Engineer: A loop glutamate, flanked by an aspartate and a tryptophan, marks the site on our target, a DUF488 domain-containing protein from Bacilli.

The target: MAIKVKRIYDDKAEDDGVRVLVDRVWPRGISKENANLDEWLKNIGPTKELREWFNHDADKFEDFKKKYIKELENNDEQNEELKTLEGMVKDARKDVIILFGAKDEKHNQAVVLQSYLKDQGYK

The starting nanobody: EVQLVESGGGLVQPGRSLTLSCAASGFSSDLGRSGWYRQAPGKQRELVAAINRFVTIYADSVKGRFTISRDNAKNSIYLQMNSLRPEDTALYYCAATDRSDLGNKYWGQGTQVTVSS

Backbone model:
């Protein structure tokens, strides 16, 4: 089983495992019923300040990654949800699908979380 | 109306045990992610333990001493606190989400635990 990253707007695959949304704000245009979430870790997401600074600017992504990891390690609420996600991945018997809403599939918080977890030795 | 009611707090000597209970009512479905938090005077509220249908997590300061559990049939959440220390003194809150609405977290009023010789 693996840690995967997927847009919440993409169709649920037959072999999708545990589905976890990591956006702070509910994505536009999808109902909670259609999202088929197992968990919504909204407080794991980057703070409003960091999101506004990043503003989906791919040129800022490497700095965003560093700033976001710093938030995750130092902000108690974000850290609690990071620990929840780590535990879900550690004990998962199926793939863990980290869902996000952003159009840029390469430069978002879900990609940072996937990379962070893999660097810690998960999956 | 959604309610979370904590019980089981009290004054105990260091090294002793307590069990906290949290009774949930008014939820439209099973409990989602649930947990115990605590707030000592002059400090921010902090996570003690959390549970969902996949995992339990614990604050480092309570690992090995505290155990969270849940009885979904009774909509009840428990915290077994062993080997209590003076620094565990705090107001302990239960929190939970409704599984039908994962974005809304509800809080109880708290139960006081005081660990003093």
């Amino acid at each position: 089983m693996a840690i995967k990253v997927k847009r919440i707007y993409d169709d649920k695959a037959e072999d999708d495992g545990v589905r976890v949304l990591v956006d702070r704000v509910w994505p536009r245009g999808i109902s909670k019923e259609n999202a088929n979430l197992d968990e919504w870790l909204k407080n794991i997401g980057p703070t409003k300040e960091l999101r506004e600074w990043f503003n989906h600017d791919a040129d800022k992504f490497e700095d965003f990654k560093k700033k976001y990891i710093k938030e995750l390690e130092n902000n108690d609420e974000q850290n609690e949800e990071l620990k929840t996600l780590e535990g879900m991945v550690k004990d998962a018997r199926k793939d863990v699908i980290i869902l996000f809403g952003a159009k840029d599939e390469k430069h978002n918080q879900a990609v940072v979380l996937q990379s962070y977890l893999k660097d810690q030795g998960y999956k | 109306e959604v309610q979370l009611v904590e019980s089981g707090g009290g004054l105990v000597q260091p090294g002793r045990s307590l069990t906290l209970s949290c009774a949930a009512s008014g939820f439209s479905s099973d409990l989602g992610r649930s947990g115990w938090y605590r707030q000592a005077p002059g400090k921010q509220r902090e996570l003690v333990a959390a549970i969902n249908r996949f995992v339990t997590i614990y604050a480092d300061s309570v690992k090995g001493r505290f155990t969270i559990s849940r009885d979904n049939a009774k909509n009840s959440i428990y915290l077994q606190m062993n080997s209590l220390r003076p620094e565990d003194t705090a107001l302990y809150y239960c929190a939970a989400t409704d599984r039908s609405d994962l974005g809304n977290k509800y809080w109880g009023q708290g139960t006081q635990v005081t660990v003093s010789s």

How do they meet?

Analyst: That glutamate is Glu39. The binder spans its loop and a helical stretch that includes the target's Glu80, Glu81 and Met88. All structures and binding changes here are computed, with no laboratory measurement. Numbering runs sequentially along each chain, without an antibody scheme. Each candidate is compared with the template, the best design so far.

Engineer: What do F54G and T56I do in CDR2?

Analyst: The candidate ranks about the same, so the template stays. Glycine gives up the ring's contacts with the target's Val18, Asp38 and Met88, while the isoleucine only grazes Asp91. The binder shifts, and its Arg45 gains a salt bridge to the target's Glu80, which may offset the loss.

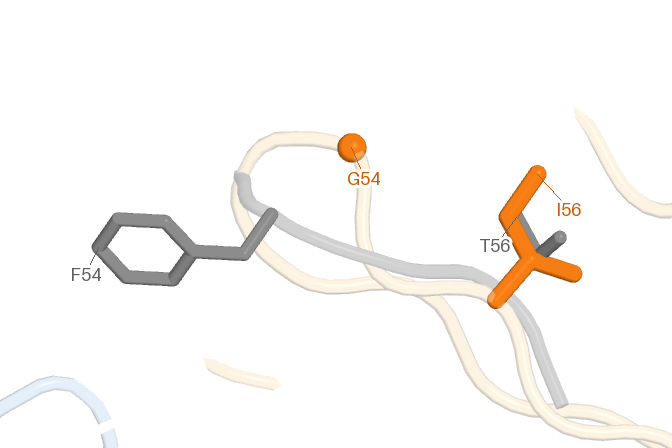
F54G and T56I, with the old binder laid onto the new pose; close-ups show old side chains in gray, new ones in orange and target residues, when near enough, in blue. The close-ups each come from a single predicted structure, whose polar contacts are dashed; the text counts only contacts that most of the models share.

Engineer: And N52G in CDR2 with G103D in CDR3?

Analyst: That ranks far worse. The binder's Asn52 lightly touches the target, and its Gly103 backbone hydrogen-bonds to the target's Lys42. The candidate cannot be placed reliably, so its contacts offer no explanation.

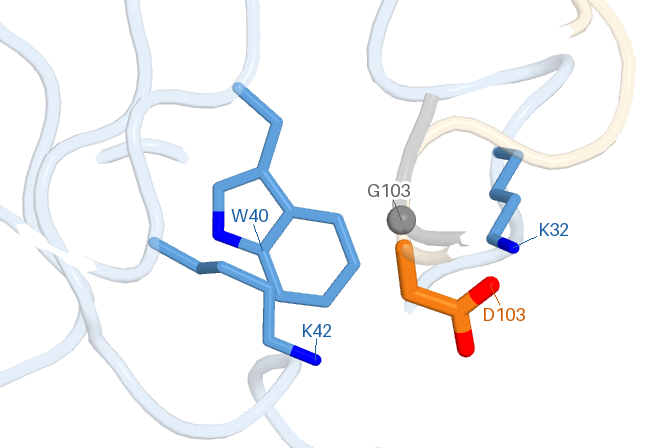
G103D with the target's Lys32, Trp40 and Lys42.

Engineer: What about I57T in CDR2 with L102W in CDR3?

Analyst: Predicted binding is far weaker, again without a dependable pose. In the template, Ile57 rests against the target's Lys83 and Thr84, and Leu102 against its Glu39 and Trp40. Threonine may cover too little, or tryptophan may crowd the loop.

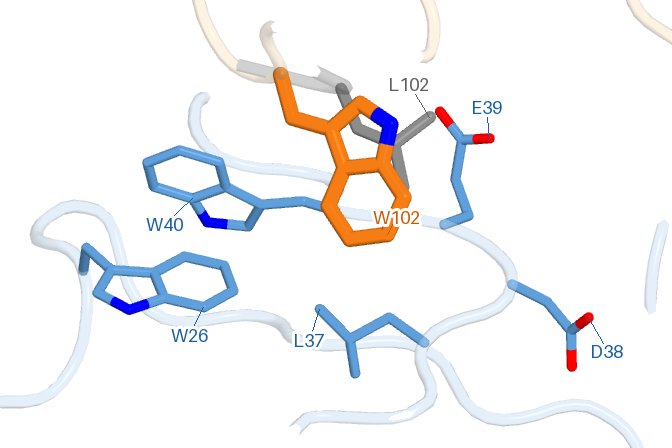
L102W with the target's Trp26 and Leu37 through Trp40.

Engineer: How do T97E and K105F fare in CDR3?

Analyst: They rank better and enter the template. Binder position 97 goes from no stable contact to a negative charge near the target's Glu39, normally unfavorable, while position 105 loses a faint contact with the target's Glu80. Neither explains the gain. It may be indirect: the binder's Arg33 and Arg99 now hydrogen-bond to the target backbone at Trp40 and Asp38, respectively, although Gly103 loses its bond.

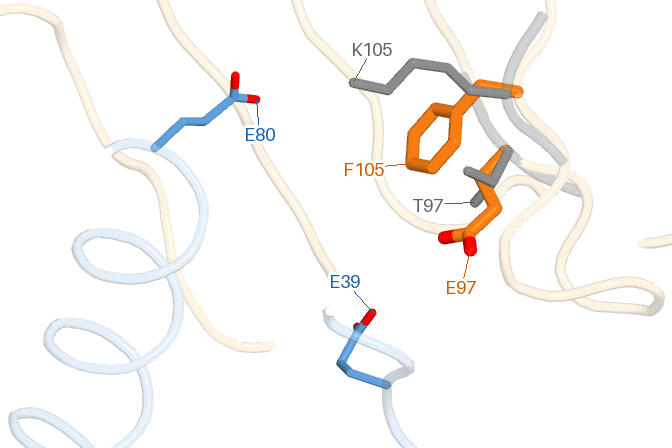
T97E and K105F with the target's Glu39 and Glu80.

Engineer: What does R33I do in CDR1?

Analyst: It is predicted to bind far more weakly. Arginine forms salt bridges with the target's Glu39 and Glu81 and donates a hydrogen bond to its Trp40 backbone. Isoleucine still touches Glu39, but a short hydrocarbon can supply none of those polar interactions, which probably explains the drop.

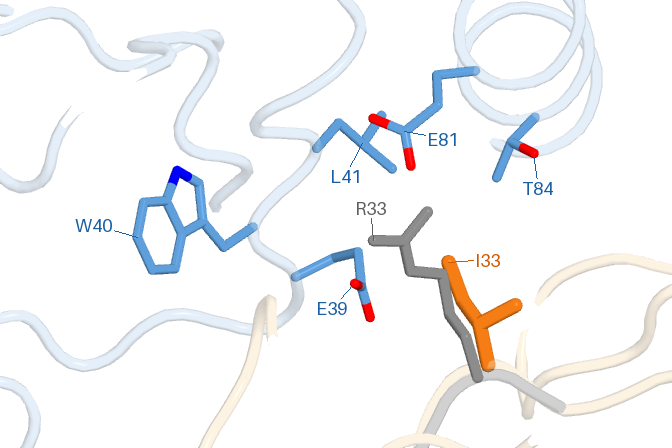
R33I with the target's Glu39, Trp40 and Glu81.

Engineer: And N52R with F54N, both in CDR2?

Analyst: The pair ranks far worse. Arg52 replaces asparagine's hydrogen bond to the target's Glu39 with salt bridges to Glu39 and Glu81, while Asn54 loses the ring's packing. The pose moves, and the binder's Arg33 lets go of Glu39. The two arginines may compete, though the missing ring could also matter.

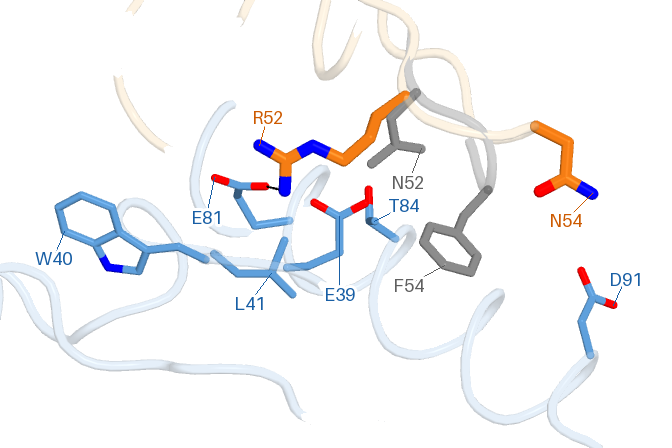
N52R and F54N with the target's Glu39, Glu81 and Asp91, the old binder laid onto the new pose.

Engineer: What about V55T in CDR2?

Analyst: The ranking is essentially unchanged, and valine stays. Threonine is similar in size and lies against the target's Gly87 just as valine does. Nearby contacts with the acidic loop rearrange without a net benefit.

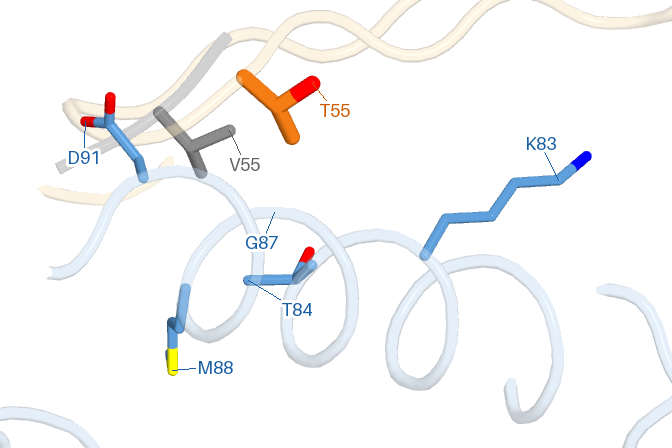
V55T with the target's Gly87, Met88 and Asp91.

Engineer: And S100E in CDR3?

Analyst: It ranks level with the template and is not kept. Neither serine nor glutamate holds a contact with the target.

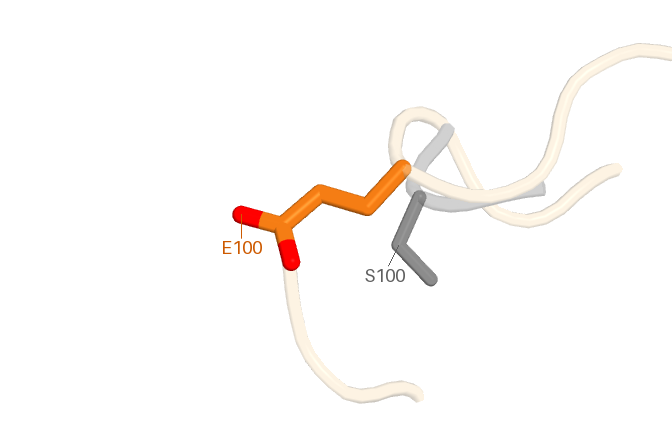
S100E, with no target residue near enough to draw.

Engineer: What happens with R53N in CDR2 plus L102R?

Analyst: Binding is predicted to be much weaker. Asn53 loses arginine's salt bridge to the target's Asp38. Arg102 trades leucine's packing on the target's Leu37 and Glu39 for extra hydrogen bonds to the loop backbone and a Glu39 salt bridge, but the binder's Arg33 and Tyr37 each lose a hydrogen bond. The new contacts apparently cannot repay the losses.

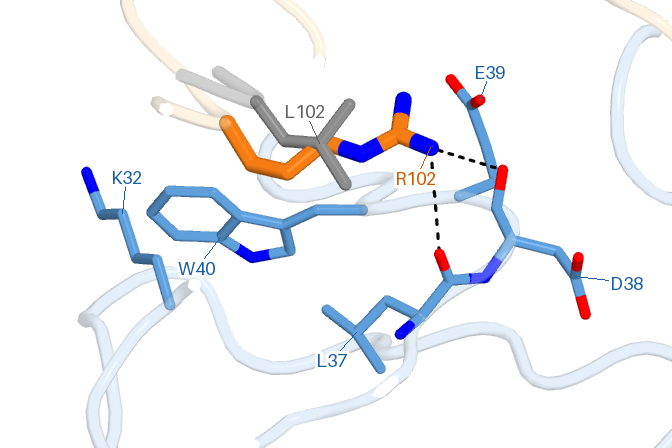
L102R with the target's Lys32 and Leu37 through Trp40.

Engineer: And R53Y with R99G in CDR3?

Analyst: This candidate ranks far worse and has no reliable placement. Both arginines hold the target's Asp38, Arg53 by its side chain and Arg99 by its backbone. Removing both plausibly loosens that loop, though their shares cannot be separated.

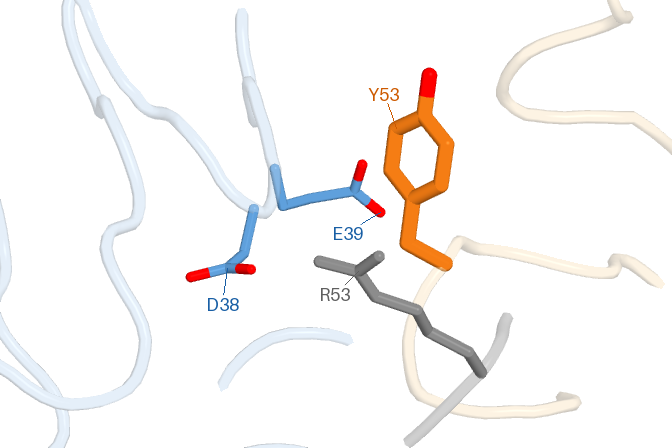
R53Y with the target's Asp38 and Glu39.

Engineer: How does S28T in CDR1 fare?

Analyst: Predicted binding hardly changes, so the template stands. The position makes no lasting target contact with either small hydroxyl side chain.

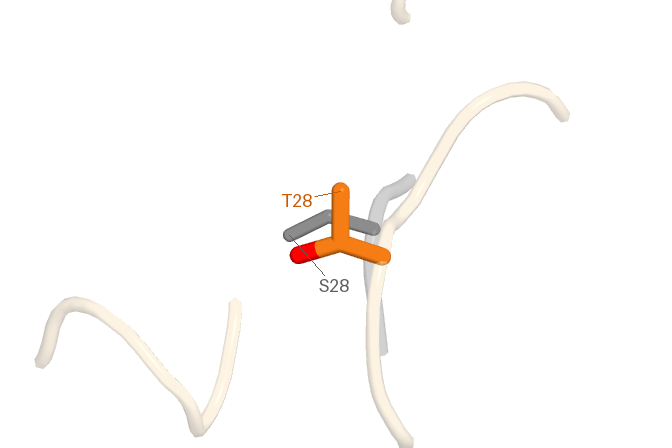
S28T, with no target residue near enough to draw.

Engineer: What about V55T together with T56I?

Analyst: That combination ranks better and becomes the template. Where valine only leans on the target's Gly87, Thr55 also contacts Met88 and hydrogen-bonds to Asp91 and the Gly87 backbone. Binder position 56 has no stable contact before or after. Since V55T alone makes no difference, isoleucine may help orient the threonine's hydroxyl toward the helix.

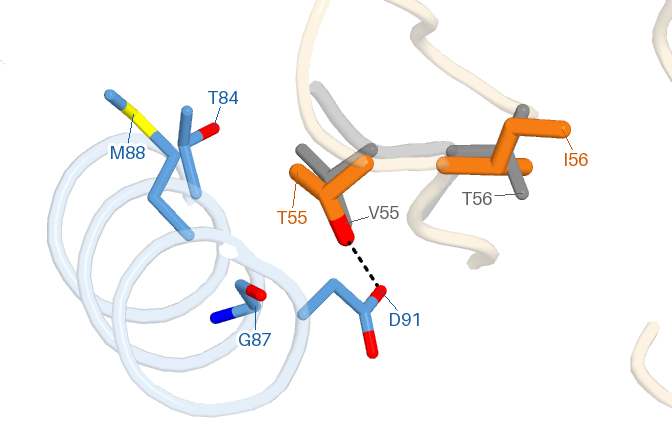
V55T and T56I with the target's Thr84, Gly87, Met88 and Asp91.

Engineer: And R33M?

Analyst: It ranks far worse. Methionine is long and flexible but uncharged, and it settles against the target's Met88 in place of bridging Glu39 and Glu81. The binder shifts, losing the hydrogen bonds from its Tyr37 and Asn52. Length alone seems insufficient here.

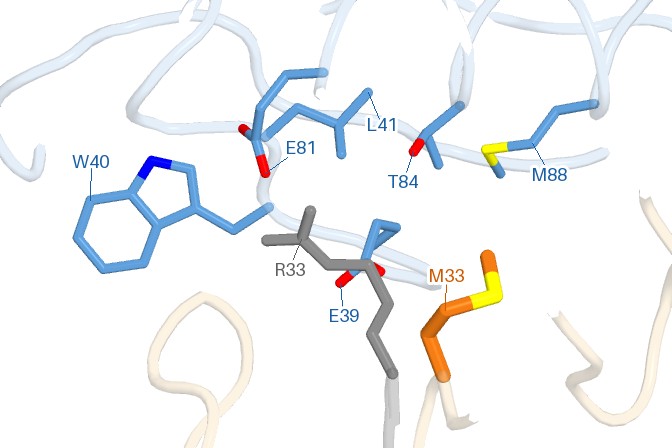
R33M with the target's Glu39, Glu81 and Met88.

Engineer: What do L102N and G103S do?

Analyst: They are predicted to bind much more weakly, with no trustworthy pose. The template's Leu102 lies against the target's Leu37 and Glu39 and bonds through its backbone to Lys32, while Gly103 skims the target's Trp40 and Lys42. This stretch may need leucine's nonpolar surface, glycine's flexibility, or both.

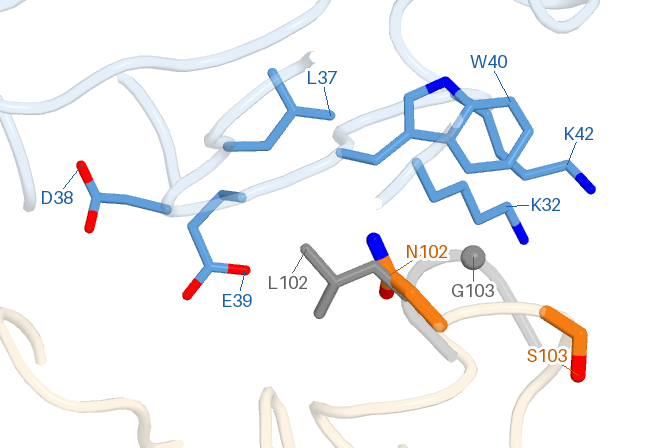
L102N and G103S laid onto the earlier pose, with the target's Lys32, Leu37, Glu39, Trp40 and Lys42.

Engineer: And F105K, restoring the starting residue?

Analyst: It is predicted to bind more tightly and is carried forward. Phenylalanine has no stable partner, whereas lysine now forms a salt bridge with the target's Glu80, the likely source of the gain. In the starting design it only brushes that glutamate, so its value seems to depend on the surrounding mutations.

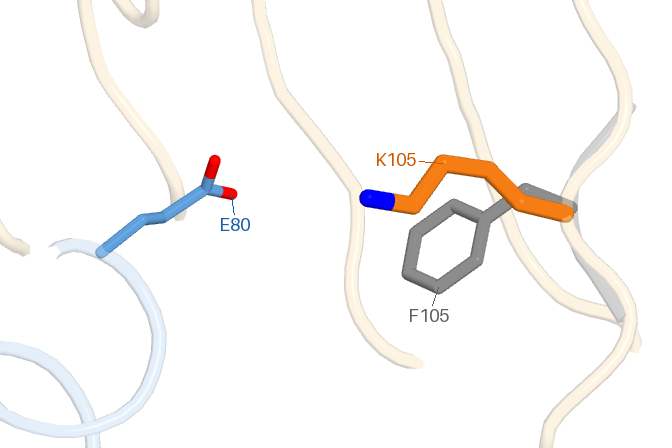
F105K with the target's Glu80.

Engineer: What about R33T with F54G?

Analyst: The candidate ranks far worse. Thr33 offers a hydrogen bond to the target's Glu39 in place of arginine's salt bridges, and Gly54 abandons the target's Val18, Asp38 and Met88 as the pose shifts. Earlier results make the lost arginine the likelier cause, but this pair does not isolate it.

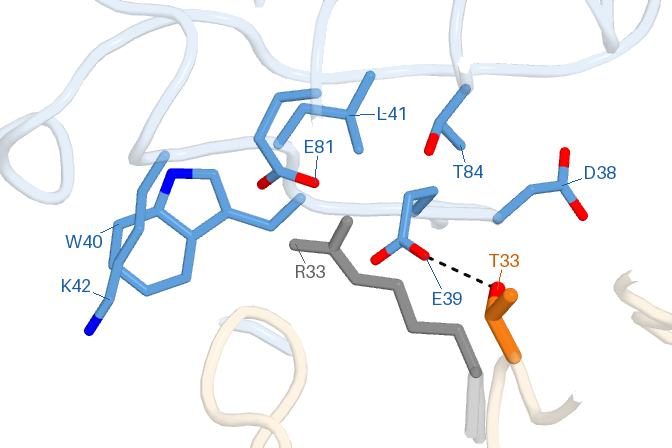
R33T with the target's Glu39, Trp40 and Glu81.

Engineer: Which design is best overall?

Analyst: The one carrying V55T, T56I and T97E, with Lys105 restored. It ranks far better than the start, and its interface is predicted with confidence.

Its sequence: EVQLVESGGGLVQPGRSLTLSCAASGFSSDLGRSGWYRQAPGKQRELVAAINRFTIIYADSVKGRFTISRDNAKNSIYLQMNSLRPEDTALYYCAAEDRSDLGNKYWGQGTQVTVSS

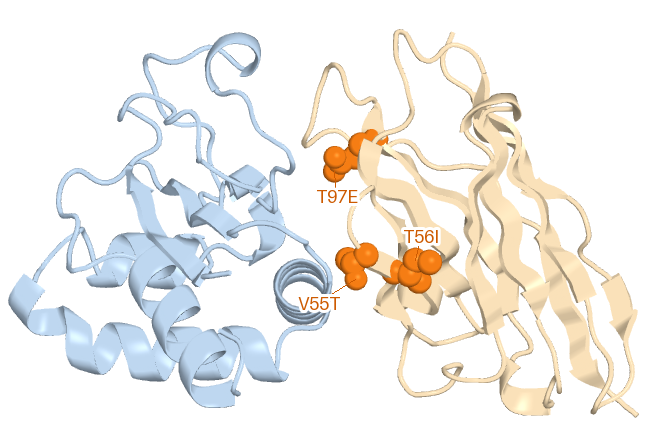
The final complex, with the target pale blue, the binder pale orange and side chains that differ from the start as orange spheres.

Engineer: So what does this target want from a binder?

Analyst: The predictions favor well-placed positive charges against its acidic surface. The clearest is the binder's Arg33, bridging the target's Glu39 and Glu81. The binder's Arg53 and Arg99 hold the target's Asp38, Asn52 bonds to its Glu39, and Lys105 and framework Tyr37 meet its Glu80.

They also favor a small hydroxyl side chain at binder position 55 when isoleucine sits beside it. Nonpolar Ile57 and Leu102 and flexible Gly103 look worth keeping, although that evidence comes from paired mutations. The binder's Phe54 covers the target's Val18 and Met88, yet one shifted candidate manages without it.

The predictions argue against an uncharged residue at binder position 33, and against adding arginines merely because the site is acidic: the candidates with Arg52 or Arg102 gain salt bridges, lose established contacts and rank far worse.